How does a protein grip a surface that mixes charge with grease? This site on a bacterial YCII-related domain-containing protein sets a glutamate-rich helical stretch beside nonpolar side chains, strands and a polar loop, and any polar group a binder covers there needs a partner to replace the water it loses.

The target sequence is: MLHLLSLHYTGSEEAAEPFVEDHVSYLDRHHRDGTFLVSGQTTPTSIGGAIVAHGVDRATIEQITAQDPFVANGVATYSVTTIIPGRVHPDLAGLLNPAG

The starting design, an 87-residue helical minibinder, is: MNLDPSKMTPKDIHALFMEMQRRDPELARIARKYRALFRNAESREERKRIFRRYERALRRWFRKHGAEYGKYAEVVIKFLEKVVFRF

Predicted starting complex, target first:
């Protein structure tokens, strides 16, 4: 399963600033454990951010998004779109399917 | 205001930086200019270039206001780097 996580600020992007250090630590932890493959800010940055995640089921990724300090402090929300990959670029196939 | 920089939390640093902007229109203009540039940047490398310029502008401002705010320069700049590269 691949999860497309869209993060939207509930207010201004500036309102999230006090929680950014904790948010970065949260992202670093999940990048380190391999669940988060990519994270980035939107363009324009005022909308929010996005994360590409894998390696866990839908219920687990929903729990992970709920633990984001931005969510816990009410400055952002997530929308989750879960897909079963159909076509995958050859350079990504080993990453998304390391056993094969 | 006479806070110990080594004991400031991210919330404390954010509140201080917002207060500095309220008190100094030049700082507010610097912050507003660079927020607009970051909002429209199209790559991480462009954001890094913009941040180096922002840091230089902030350090010039802190030097001009060294008696009042100079001790906060490093904690504010480190905080803003995390803010810019929050993903």

However plausible they look, all structures and binding effects here are computed, not measured. Each trial makes substitutions in the incumbent, the best design so far.

Q: Trial 1. True or false: with R39M and R86N, the binder is predicted to bind less well than the starting design.

A: True, so both are discarded. In the binder's tail, R86 hydrogen-bonds to target Y9 and the E13 backbone and lies against V20, Q41 and F70. The shorter asparagine bonds to Y9 and Q41 but misses E13 and F70. In helix 2, M39 only grazes target P44, where arginine rested. Either change could be responsible.

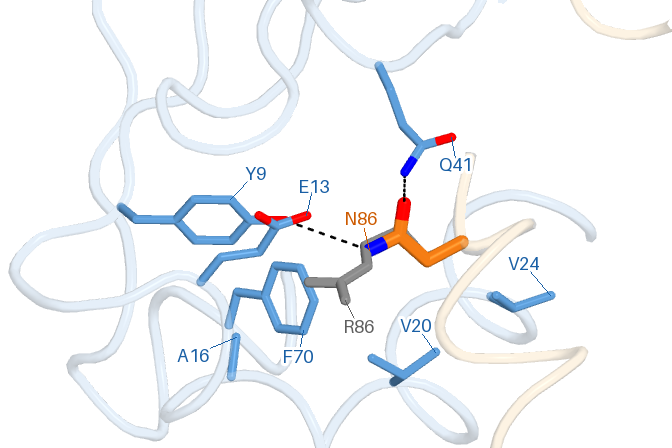
R86N near target Y9, E13, Q41 and F70, with the old side chain gray, the new one orange and target residues blue. Throughout, dashed lines are the polar contacts of just the one model drawn; only those that persist from model to model count as bonds in the text.

Q: Trial 2. Should R39L with K82E and F87I be considered a gain-of-binding variant?

A: No, it loses much of its predicted binding. With no reliable pose, only the old contacts offer clues. Binder K82, in helix 3, pairs with target E21, which a glutamate would probably repel. The terminal F87 nestles among target L7, H23, L27, S39, G40, Q41 and G49, a pocket that isoleucine may fill poorly.

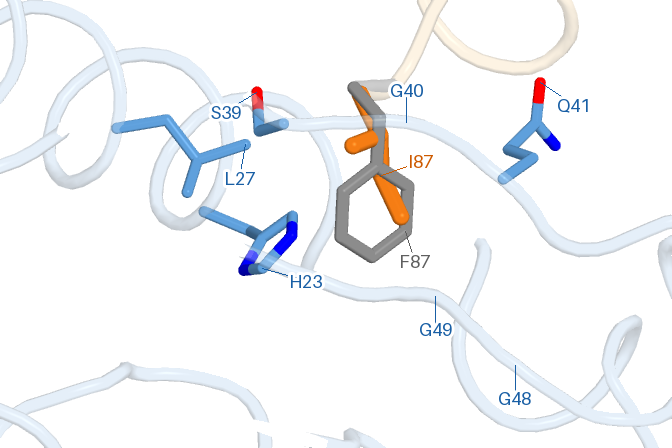
F87I beside target H23, L27, S39 and Q41.

Q: Trial 3. I'm curious: does R86K leave the target bound more firmly than the incumbent does?

A: No, less firmly in the prediction. Lysine forms a salt bridge with target E13 and a hydrogen bond to Q41, but gives up Y9 and F70, while binder R47 loses its own bond to Q41. Positive charge alone seems insufficient: arginine's broad, flat guanidinium group can engage more partners at once.

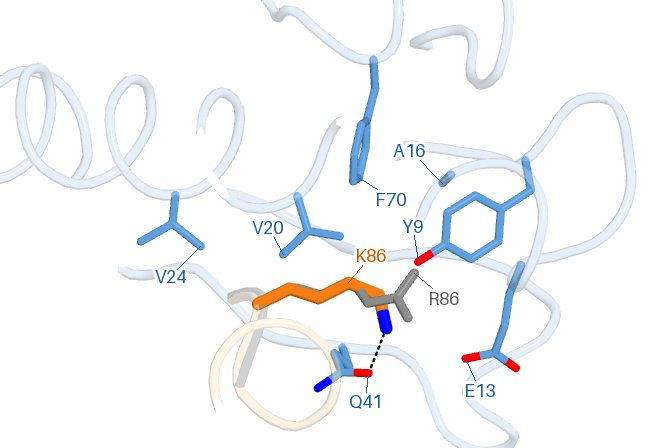
R86K with target Y9, E13, Q41 and F70.

Q: Trial 4. Is the variant with K11R, F79S and R86E an improvement over the incumbent?

A: No, it is a large predicted step backward, with no dependable placement on the target. Glutamate at binder position 86 would bring negative charge toward an acidic helix, and serine removes the ring that lay against target E17. Their effects cannot be separated from that of changing binder K11, beside target F19.

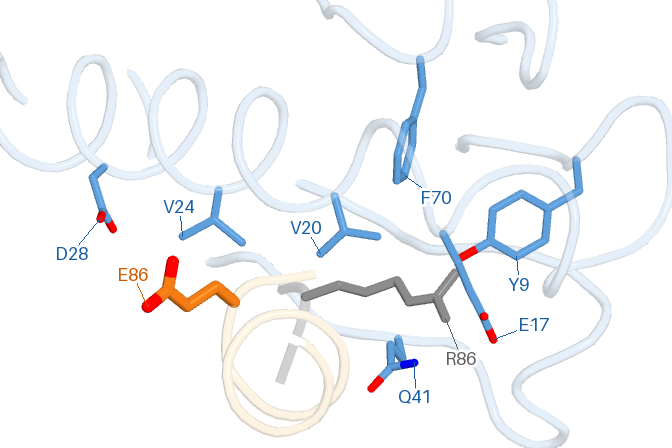
R86E laid onto the earlier design's pose, near target Y9, E17, V20 and Q41.

Q: Trial 5. True or false: with H14Y and A31N, the binder is expected to fall short of the incumbent.

A: False; predicted binding improves, and both substitutions carry forward. In helix 1, Y14 lies against target E17 and P18 as histidine did, though without the hydrogen bond to E17. Its larger ring may cover the proline better. Binder position 31, in helix 2, has no lasting target contact before or after, but this trial cannot rule out a contribution from it.

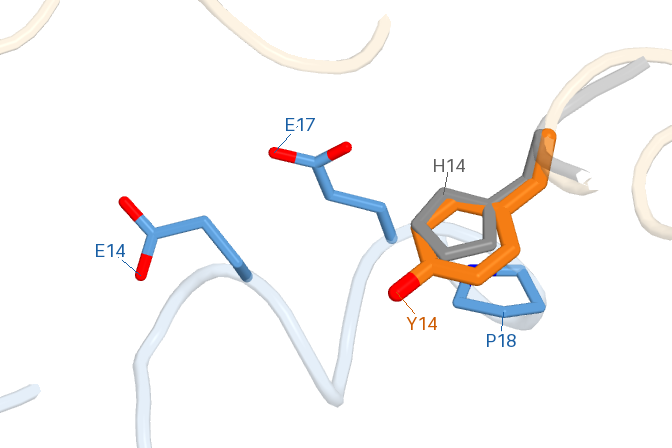
H14Y beside target E14, E17 and P18.

Q: Trial 6. Does K11V with V83T count as a gain-of-binding variant?

A: No, computed binding drops sharply, and no trustworthy pose emerges. In the incumbent, K11 leans on target F19 and V83 on target E17. Valine may be too short for the first contact, and threonine adds a hydroxyl to the second, but these modest contacts do not readily explain so large a loss.

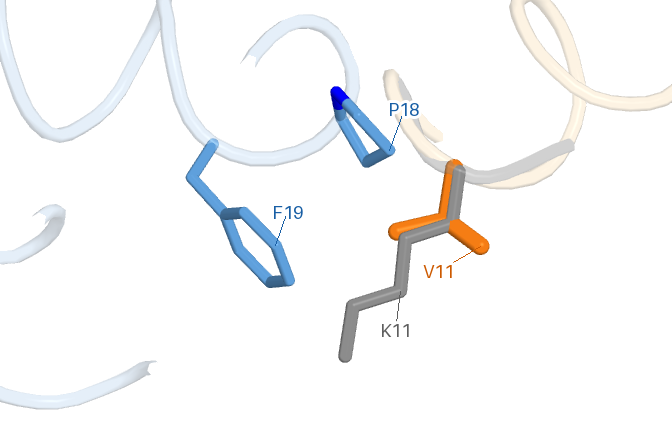
K11V overlaid on the earlier design's pose, near target P18 and F19.

Q: Trial 7. I would appreciate your insight: do K11R and R35A leave the target more firmly bound?

A: No, far less firmly, as modelled. Binder R11 preserves the contact with target F19. In helix 2, however, alanine removes the incumbent's salt bridge from R35 to target E17, and the bridge from binder R39 to target E13 also disappears. Lost charge pairing is the likelier cause, though neither substitution is tested alone.

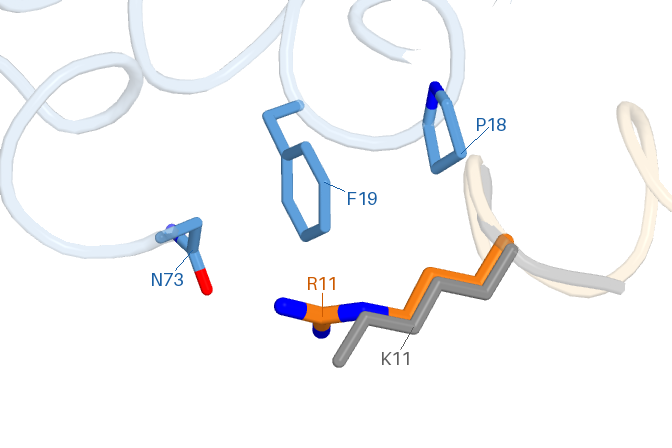
K11R with target P18, F19 and N73.

Q: Trial 8. Does the combination of P10K, R86I and F87M improve on the incumbent?

A: No, it is a major predicted setback, and the binding geometry is left uncertain. Isoleucine cannot make the side-chain hydrogen bonds of binder R86, and methionine replaces the flat F87 ring with a flexible chain. Disturbing both tail residues plausibly outweighs anything binder K10 might gain near target E21.

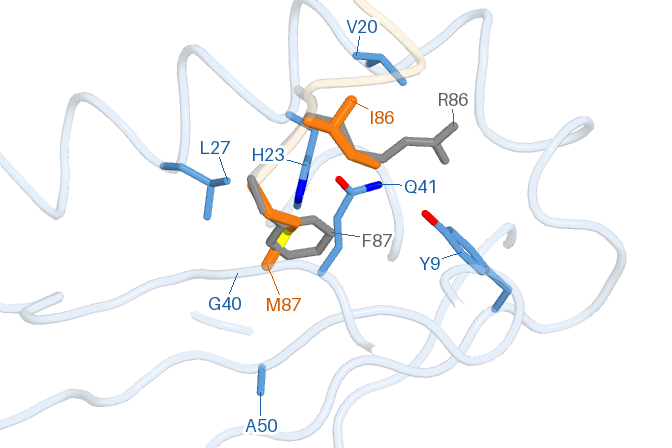
F87M and R86I among target Y9, V20, H23, L27 and Q41.

Q: Trial 9. True or false: with R35V, R47L and F79P, modelled binding no longer matches the incumbent's.

A: True, and by a wide margin. Valine forfeits the salt bridge to target E17, and leucine the hydrogen bond to target Q41. Proline, lacking a backbone NH, may also distort helix 3. Binder P10 and K82 both lose their hold on target E21, and new contacts with target S46 and Q41 apparently do not compensate.

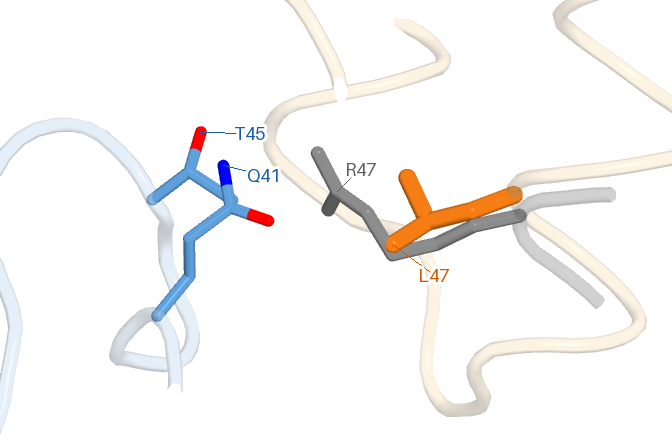
R47L near target Q41 and T45.

Q: Trial 10. Should P10F be considered a gain-of-binding variant?

A: Yes, it gains predicted binding and becomes the incumbent. Proline at this helix 1 position meets only target E21, whereas phenylalanine spreads across P18, V20 and E21. Binder K11 also settles against target P18, although binder F79 leaves target E17. The benefit probably comes from burying more of the nonpolar surface between the glutamates.

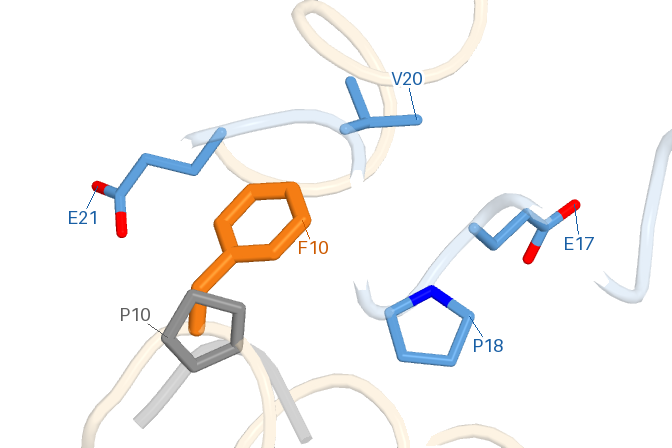
P10F beside target E17, P18, V20 and E21.

Q: Trial 11. I wonder, do R39Q and F87L hold the target more firmly than the incumbent does?

A: No, the expected hold is much weaker. Binder Q39 hydrogen-bonds to target S46 but cannot retain the salt bridge with E13. Binder L87 still touches target L27, G40 and Q41, yet loses the rest of the pocket and the backbone hydrogen bond to target S39. Both lost charge and a poorer fit may contribute.

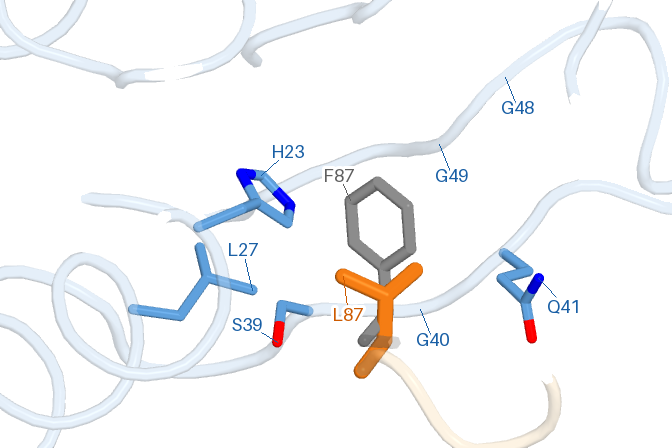
F87L with target H23, L27, S39, G40 and Q41.

Q: Trial 12. Is the variant with N40K, K82E and R86Q an improvement for binding the target?

A: No, it is predicted to be far worse, and its pose is unresolved. Binder N40 only brushes target T43 and P44, so suspicion falls more on the other two substitutions. One would put an acid beside target E21, and the other shortens and neutralizes the side chain that reaches target Y9, E13 and F70.

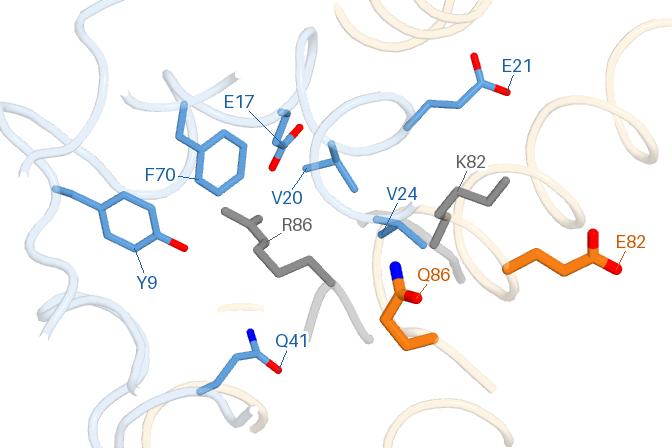
R86Q and K82E laid onto the earlier design's pose, near target Y9, E21, Q41 and F70.

Q: Trial 13. True or false: with R35K, F38L and A67P, the binder is predicted to bind less well than the incumbent.

A: False; it is predicted to bind better, and all three are kept. Binder K35 maintains the salt bridge to target E17, L38 skims target T45 as phenylalanine did, and position 67 in helix 3 still has no steady contact. The contacts do not explain the gain, and no single substitution can claim it.

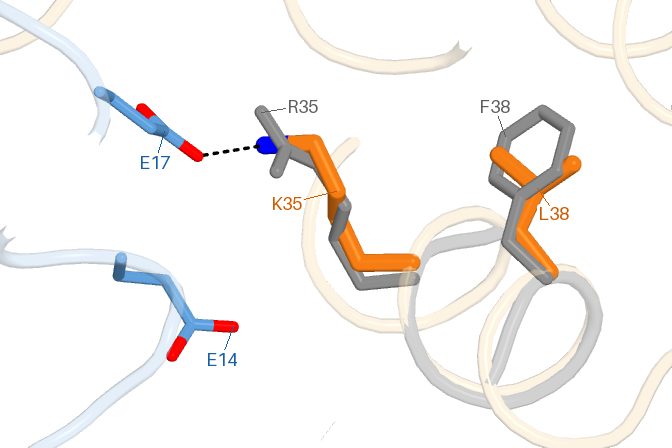
R35K and F38L with target E14 and E17.

Q: Trial 14. Does F10P qualify as a gain-of-binding variant?

A: No, it loses computed binding, so F10 stays. Proline retreats from target P18 and V20, and binder K11 and V83 lose those same partners, respectively. The salt bridge from binder K82 to target E21 returns without making up the difference, which supports the value of covering this nonpolar patch.

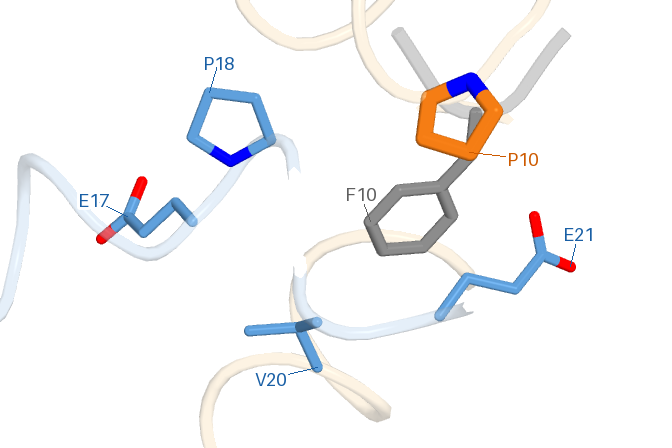
F10P near target P18, V20 and E21.

Q: Trial 15. I'm curious whether Y14Q leaves the target bound more firmly. Does it?

A: No, less firmly by prediction. Glutamine keeps the contact with target P18 but loses E17. This lone substitution suggests that the tyrosine ring supplies a packing surface that a flexible amide cannot match.

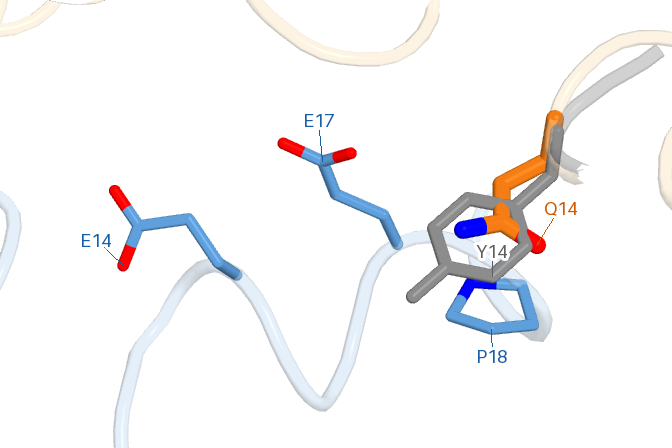
Y14Q beside target E14, E17 and P18.

Q: Trial 16. Is F10L with R47K and F87L an improvement over the incumbent?

A: No, modelled binding takes a long step backward. Binder L10 reaches target E21 but not P18 or V20, and binder L87 makes only glancing contact with target V24 and G40. Binder K47 does gain a hydrogen bond to target Q41. Leucine appears to be a poor stand-in for these rings, though the cost at each position is unknown.

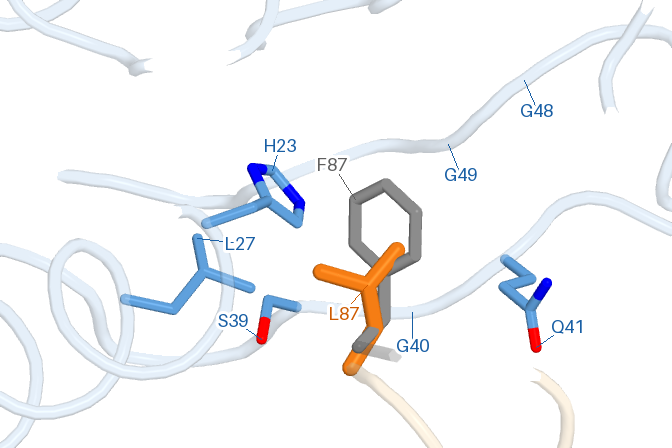
F87L among target H23, L27, G40 and G49.

Q: Trial 17. True or false: with K11L, K35Y and R86G, expected binding falls below the incumbent's.

A: True, far below, and no convincing complex is found. Glycine removes the whole side chain of binder R86, tyrosine cannot form the salt bridge to target E17, and leucine alters the residue lying against target P18 and F19. Any of these may contribute.

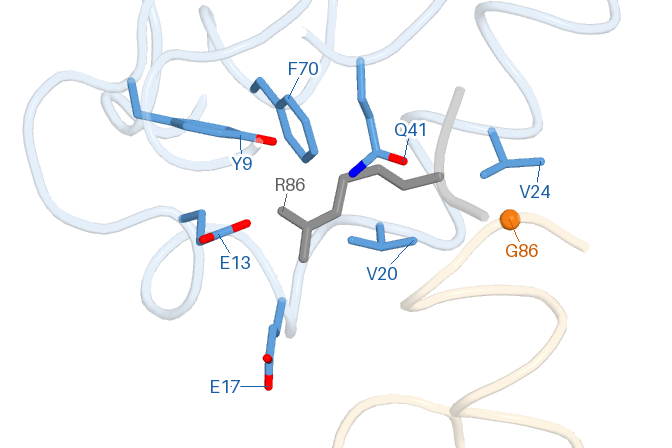
R86G overlaid on the earlier design's pose, near target Y9, E13, Q41 and F70.

The best design overall comes from trial 13 and carries P10F, H14Y, A31N, R35K, F38L and A67P. It is predicted to bind far better than the start, with a confidently modelled interface.

Its sequence is: MNLDPSKMTFKDIYALFMEMQRRDPELARINRKYKALLRNAESREERKRIFRRYERALRRWFRKHGPEYGKYAEVVIKFLEKVVFRF

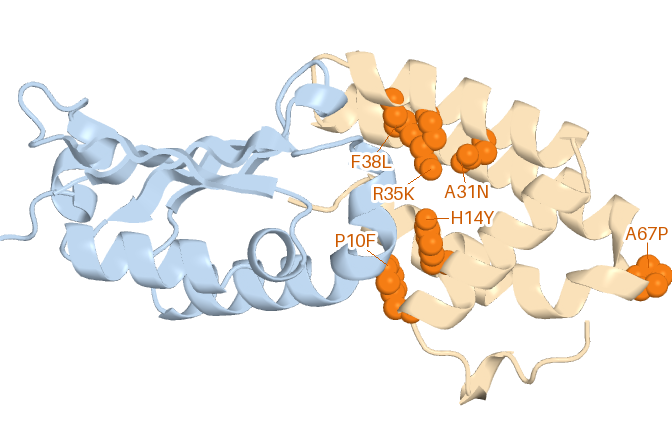
The final complex, with the target pale blue, the binder pale orange and side chains that differ from the start as orange spheres.

For this target, the predictions favor a binder whose tail ends in arginine and phenylalanine. R86 bonds to target Y9 and the E13 backbone while resting on V20, Q41 and F70, and even lysine falls short there. F87 fills the pocket around target H23, L27 and G40; every variant replacing it fares far worse, although each also carries other substitutions.

On helix 1, they favor aromatic rings at positions 10 and 14, covering the target around P18, with K11 alongside target F19. On helix 2, they favor positive side chains at 35 and 39, paired with target E17 and with E13 and E14, respectively. Binder K82 and V83 complete the interface against target E17, V20 and E21. The predictions argue against shrinking the rings at 10, 14 and 87 or replacing R86 and, on the evidence of combined substitutions only, against neutralizing 35 or 39 or turning an acid toward the target's glutamates.